Nanobody swaps against a BFD-like [2Fe-2S] protein

The target is a BFD-like [2Fe-2S]-binding domain-containing protein from Bacillota.

Target sequence: MALEMEKYLKVRKAQVQGARTVDELKKISDIVIENEEELKEVETLIKNACKCKNVSIETIVEAVKNGADTVEKVGEVTKAGTGCGRCKGIISNIIENKR

Starting nanobody, numbered sequentially: QVQLQESGGGLVQAGGSLRLSCTTSGRTDSIEVLSWFRQAPGEEREFVGAIIWDDGITYYADSVKGRFTISRDNAKNTFYLQMNSLKTEDTAVYYCAAYGWDTTGSAEEPDYWGQGTQVTVSS

A model of the two together, with the target as the first chain:
């Protein structure tokens, strides 16, 4: 069962603001997680950065720690943000926070 | 920053079909979800359906499930609402709307709206 659209959007907006775990998500979002199935969907989504290029947040964090200090450089190393461009906000947040 | 332009509205007889288009321009790489809403005279605007850009997962209001289909053409920055088996109750102004990932606002309201296109279903 797919996550409700409103909840999907809450997770994505929180990721741009720096949330990386469900606990962090709950601190900055009014999301209500109603059952175990939703929790599993949210846990999966919170770790994803770029689906169109299949790039996780962890992969981007590693690139940033190894010296990729711009969205362009992250894209060159990981391909994140080079397709549809929708994950650029998450990439920028990772560059700023190194996490 | 994002511009949305609807087209394809018009007059159609009940039981008929109509396809609406929404062309996106501007900072389209900031769009996370594209959605359709409609508003009949004297009523509140209601959600019709949406598509998540990245994975193509679609959502529909119960009143249109099985009759309406949302699709996209990645090459043309265009989204469609295919409306089949139209009823007089579907008469409304239809709006294309978008949720952006680069905003910090509430997820409950779209960030960008088109101007609307009239759909009239006659009996």

All structures and binding effects described here come from computation, and none has been measured.

What does I31V+Y99R do to the starting nanobody, our first reference? Binder I31 hydrogen-bonds through its backbone to target R86, and binder Y99 rests on target M5 and L9.

Result: Predicted binding is about the same, so the reference stays. V31 has no stable contact, R99 only grazes L9, and binder E32 loses its polar links to target Y8 and R12. The contacts do not explain why these losses are tolerated.

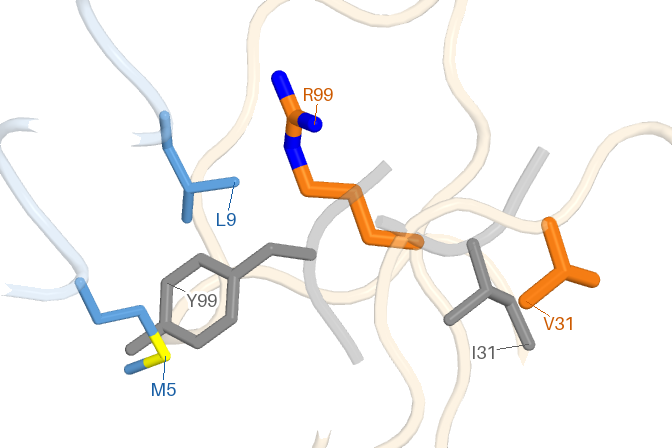
Y99R and I31V near target M5 and L9, with old side chains gray, new ones orange and target residues blue. In every panel, a dashed line is a polar contact in that particular model; a bond that most other predictions lack is treated as absent in the text.

How does S106P+A107E+E108R in CDR3 fare? S106 brushes target K13, A107 lies against target L9 and K10, and E108 sits near the target's similarly acidic E6 and D30.

Result: The mutant is predicted to bind more tightly and becomes the reference. E107 forms salt bridges with K10 and K13, R108 forms one with E6, and P106 makes no lasting contact. Better charge matching along this target helix is the likely reason, though no swap is isolated.

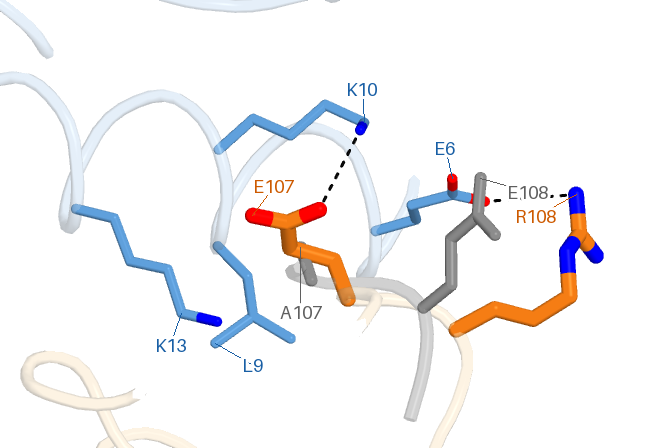
A107E and E108R beside target E6, L9, K10 and K13.

What about Y59D in CDR2? Y59 hydrogen-bonds to the backbone of target L3 and covers target E4 and M5.

Result: This is a large predicted loss, and the binder can no longer be placed reliably. Aspartate probably lacks the reach and surface that tyrosine supplies here.

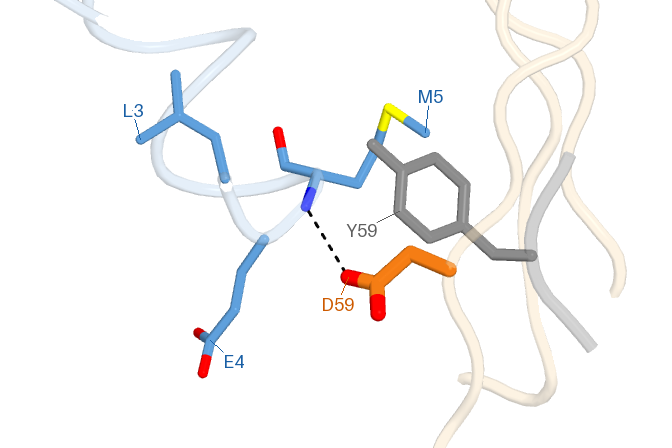
Y59D with target L3, E4 and M5.

What happens with W101I, where the CDR3 tryptophan touches target V16 and G89?

Result: The mutant is expected to be a stronger binder and is the new reference. I101 keeps V16 and trades G89 for target R12. A compact aliphatic side chain may fit this helix face better than a broad ring.

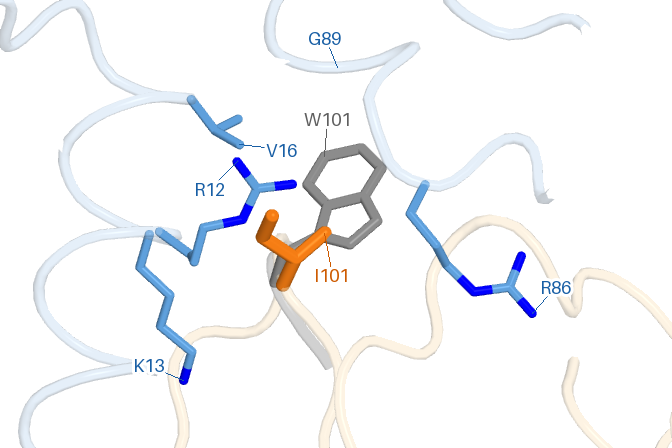
W101I among target R12, K13, V16, R86 and G89.

How does I31W+E107Y compare? I31 has its backbone bond to target R86, while E107 lies along target E6, L9, K10 and K13, pairing with both lysines.

Result: It is predicted to bind more weakly. W31 adds packing against R86 and Y107 keeps the same neighbours, but the lysine salt bridges vanish, as does binder R108's bridge to E6. Lost charge pairing may outweigh the added surface.

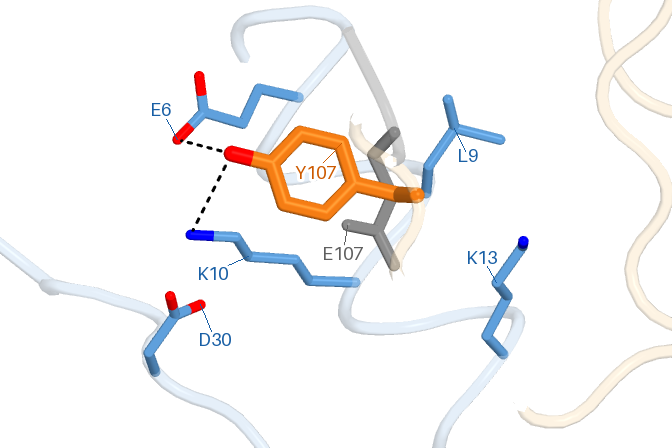
E107Y with target E6, L9, K10, K13 and D30.

What follows from I52V, which shortens a CDR2 side chain resting on target Y8?

Result: Little changes in predicted binding, and the swap is not kept. V52 still reaches Y8, so the extra methyl group seems dispensable.

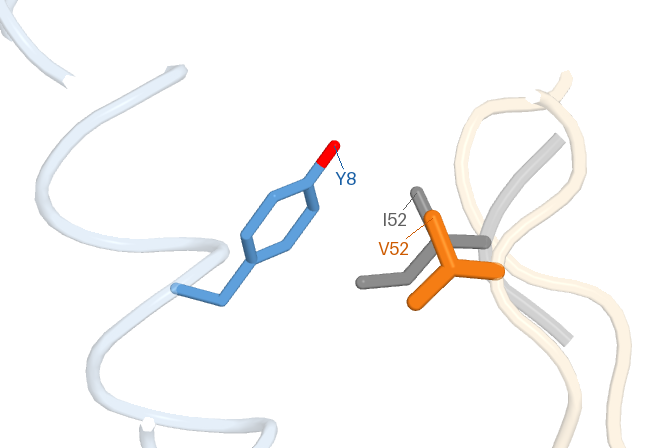
I52V beside target Y8.

What does D29Q+I52L+Y99T do? D29 only skims target G85, R86 and K88, I52 meets target Y8, and Y99 meets target M5 and L9.

Result: A weaker binder is expected. Q29 settles against K88 and L52 keeps Y8, but T99 misses M5, and binder D54 loses its hydrogen bonds to the target backbone. Reduced cover of M5 might contribute, yet the mutant containing Y99R tolerates that, so the cause is unclear.

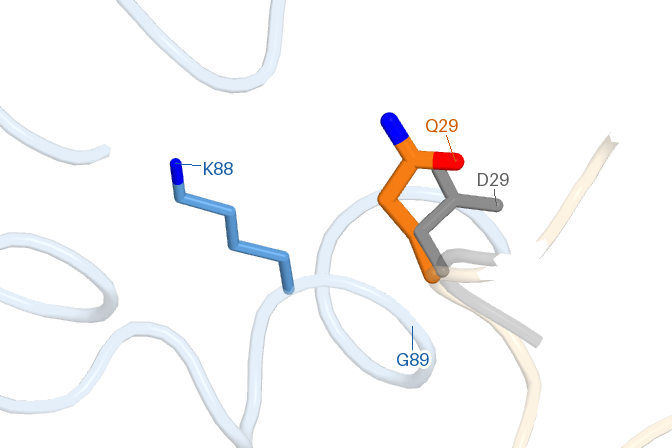
D29Q near target K88 and G89, with the old binder overlaid on the new pose.

And W53Q+G100E? W53 leans on target loop residues C84 and R86, while G100 lightly touches target L9 and K13.

Result: The pair brings a predicted gain and joins the reference. Q53 keeps R86, and E100 hardly reaches K13. Among other shifts, binder D54 gains a salt bridge to R86 and binder D29 a backbone bond to target G85. Removing the bulky ring may let the binder settle differently against this loop, though neither swap is tested alone.

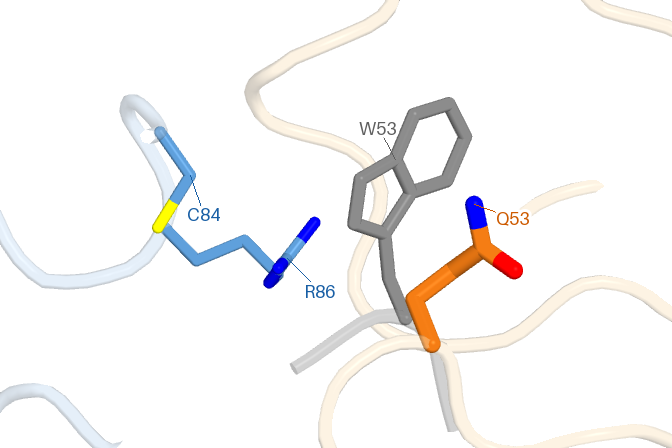
W53Q with target C84 and R86.

What does Y59N do, putting a neutral amide where tyrosine meets target L3, E4 and M5?

Result: The mutant is predicted to bind far more weakly, with no dependable bound arrangement. Since asparagine fares like aspartate, the missing tyrosine is a likelier cause than charge.

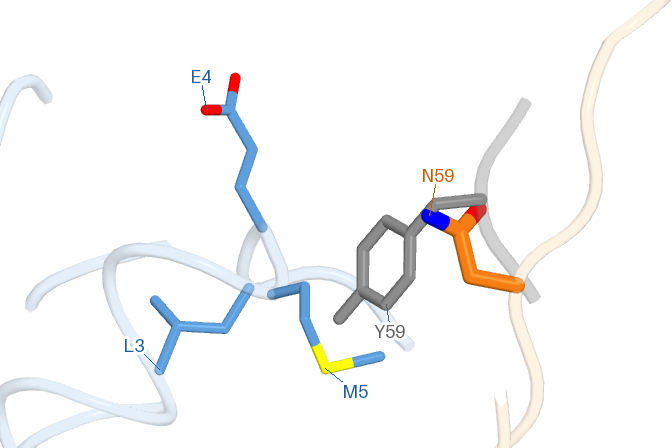
Y59N with target L3, E4 and M5.

What comes of D29Y+E32D+Y99V? D29 touches target C84 and shares a backbone bond with target G85. E32 lies against target Y8 and R12, with a hydrogen bond to the first and a salt bridge to the second, and Y99 covers target M5 and L9.

Result: The predicted loss is large, and the complex is too uncertain to show new contacts. The shorter D32 may fall short of its partners, but the three swaps cannot be separated.

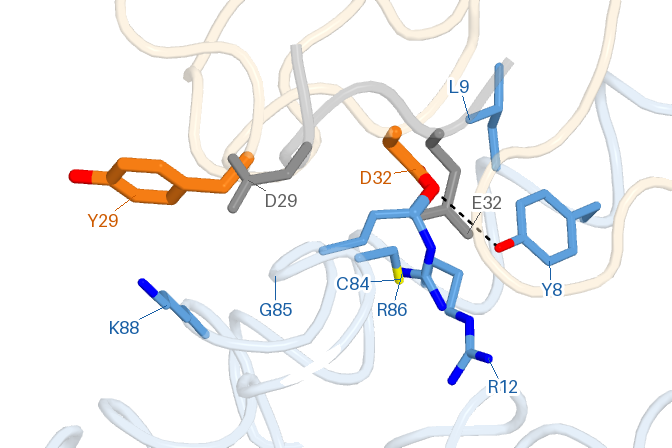
E32D and D29Y near target Y8, R12, C84, G85 and R86.

How does E100Y fare, given that E100 only grazes target K13?

Result: Tighter binding is predicted, and Y100 enters the reference. It too only grazes K13, so the contacts leave the gain unexplained.

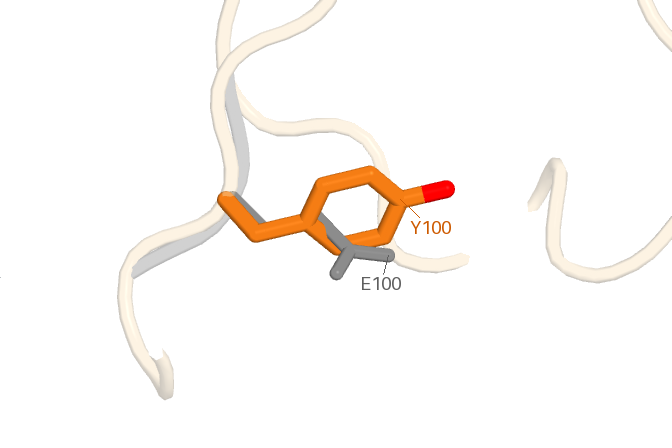
E100Y, with no target residue near enough to be drawn.

What about D111T, at a CDR3 position with no stable target contact in the reference?

Result: The mutant is expected to be a much weaker binder. T111 has no stable contact either, but binder I31 and Q53 lose their hold on target R86. D111 may help shape CDR3, though direct contacts cannot account for the effect.

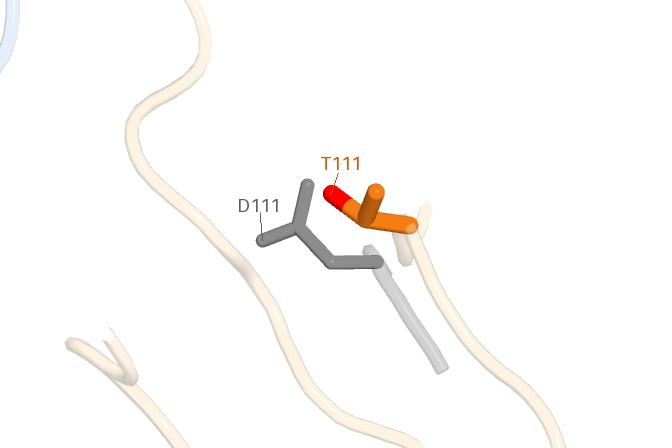
D111T, with no target residue within drawing range.

What does Y100G+I101W+R108E do, restoring three starting residues? Y100 skims target K13, I101 rests on target R12, K13 and V16, and R108 pairs with target E6.

Result: A large predicted loss follows. G100 still skims K13, W101 leaves R12 and K13 for target R86 and G89, and E108 faces the like charge of E6, although it pairs with target K10. The outcome agrees with the earlier predicted gains at these positions, but each swap's share is unknown.

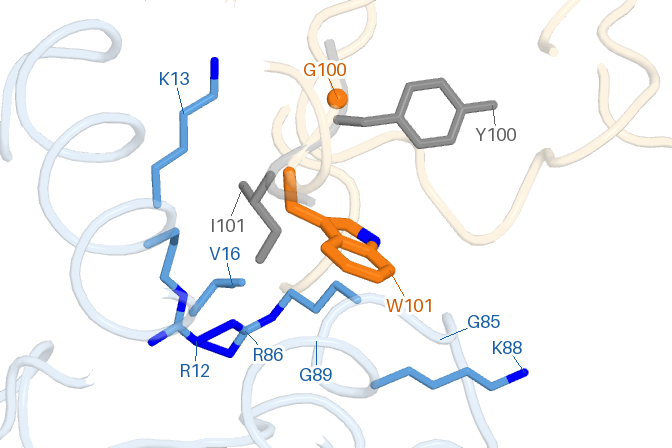
I101W and Y100G near target R12, K13, V16, R86 and G89.

How does E32L compare, replacing the CDR1 glutamate that bonds to target Y8 and R12?

Result: It is predicted to bind much more weakly. L32 lies against target Y8, L9 and R12 but can form neither the hydrogen bond nor the salt bridge. Nonpolar packing apparently cannot stand in for the acidic group.

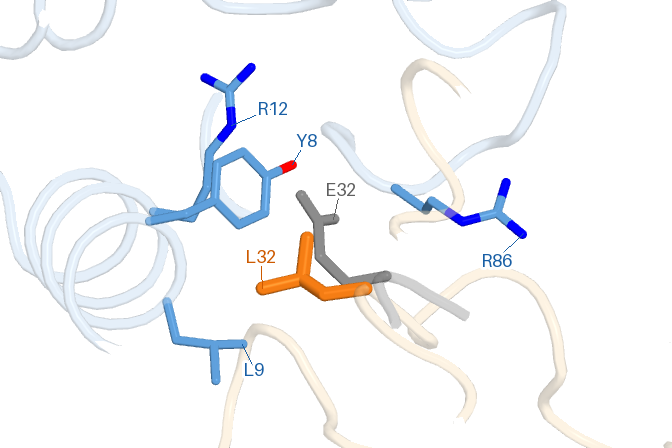
E32L with target Y8, L9, R12 and R86.

What happens with I101Y, where isoleucine sits on target R12, K13 and V16?

Result: A far weaker binder is expected. Y101 keeps V16 and hydrogen-bonds to the backbone of target G89, but gives up R12 and K13. Tryptophan behaves similarly, which suggests that large rings fit this helix face poorly.

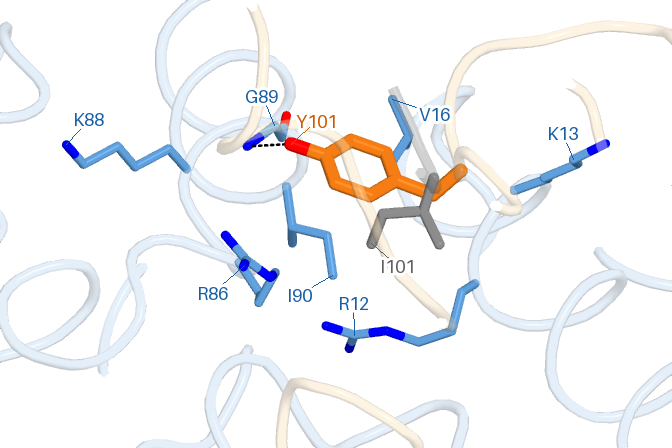
I101Y among target R12, K13, V16 and G89.

And S30R+E32M+D102Y? S30 hydrogen-bonds to the backbone of target G85, E32 holds target Y8 and R12, and D102 has no lasting contact.

Result: This mutant shows a large predicted loss. R30 lets go of G85, M32 packs without polar bonds, and Y102 reaches target V16 and G89. Losing the glutamate is a plausible cause, given E32L, though the other swaps may contribute.

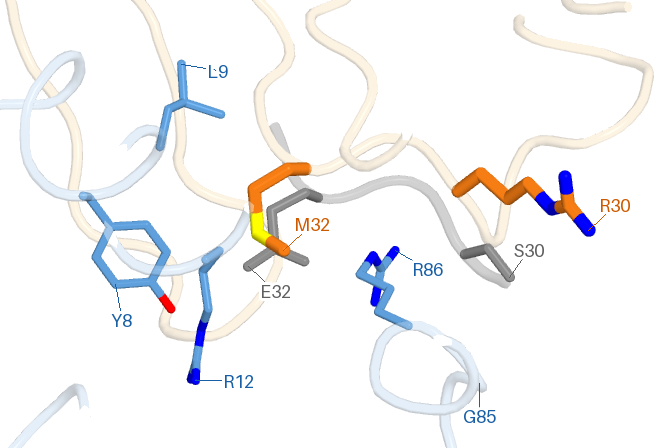
E32M and S30R with target Y8, L9, R12, G85 and R86.

What does D54N do in CDR2? D54 forms salt bridges with target R12 and R86 and touches target K51.

Result: Predicted binding holds roughly level, and the reference stays. N54 keeps the packing and hydrogen-bonds to target Y8 and R86, which may make up for the lost salt bridges.

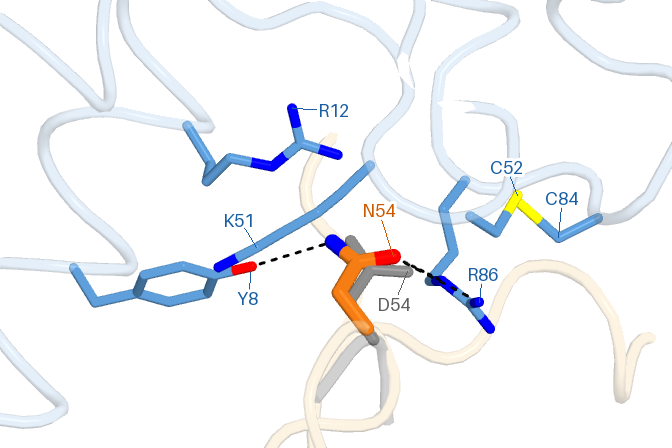
D54N near target Y8, R12, K51 and R86.

How does E32S+D55R+Y59R fare? E32 bonds to target Y8 and R12, D55 brushes target K51, and Y59 meets target L3, E4 and M5.

Result: Much weaker binding is predicted, and no reliable placement emerges. The mutant removes both E32 and Y59, each costly to replace alone, so it says little about D55R.

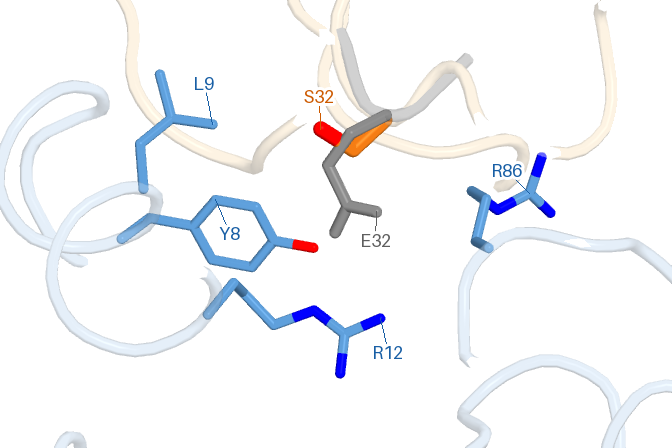
E32S near target Y8, L9, R12 and R86, with the mutant overlaid on the earlier design's pose.

What follows from R108Q, where arginine forms a salt bridge with target E6?

Result: Predicted binding is essentially unchanged, and the swap is not adopted. Q108 still rests on E6 and now hydrogen-bonds to it, so a neutral donor seems to suffice.

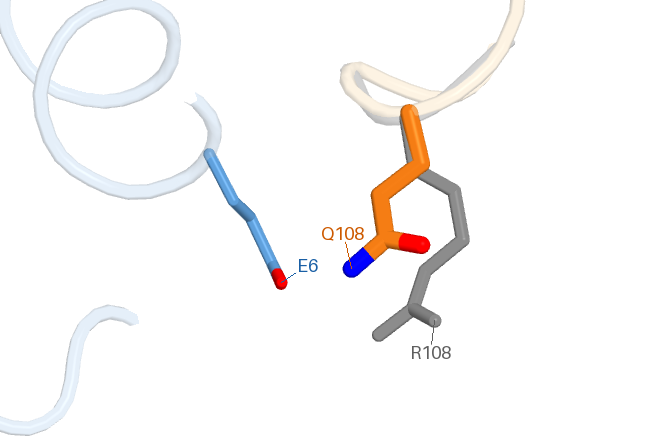
R108Q beside target E6.

The best design overall is the reference reached with E100Y. It carries W53Q+G100Y+W101I+S106P+A107E+E108R and is predicted to bind far more tightly than the starting nanobody, with a confidently modelled interface.

Final sequence: QVQLQESGGGLVQAGGSLRLSCTTSGRTDSIEVLSWFRQAPGEEREFVGAIIQDDGITYYADSVKGRFTISRDNAKNTFYLQMNSLKTEDTAVYYCAAYYIDTTGPEREPDYWGQGTQVTVSS

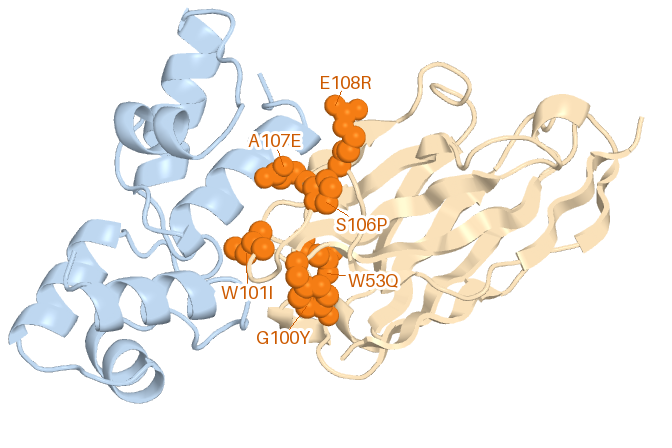
The whole final complex, with the target pale blue, the binder pale orange and the side chains that differ from the start as orange spheres.

The predictions favor a binder that follows the target helix from M5 to V16 while also holding the loop around R86. They favor keeping binder Y59 against target L3, E4 and M5, and binder E32 against target Y8 and R12. In CDR3 they prefer a compact aliphatic side chain at 101, an acid at 107 facing the target lysines, and arginine or glutamine at 108 facing target E6. Binder Y100 and D111 are also preferred, for reasons the contacts do not show, and Q53 has support only as part of a pair. Valine at binder position 52 and asparagine at 54 are tolerated. The predictions argue against replacing Y59 or E32, placing a large ring at 101, or setting an acid at 108 beside target E6.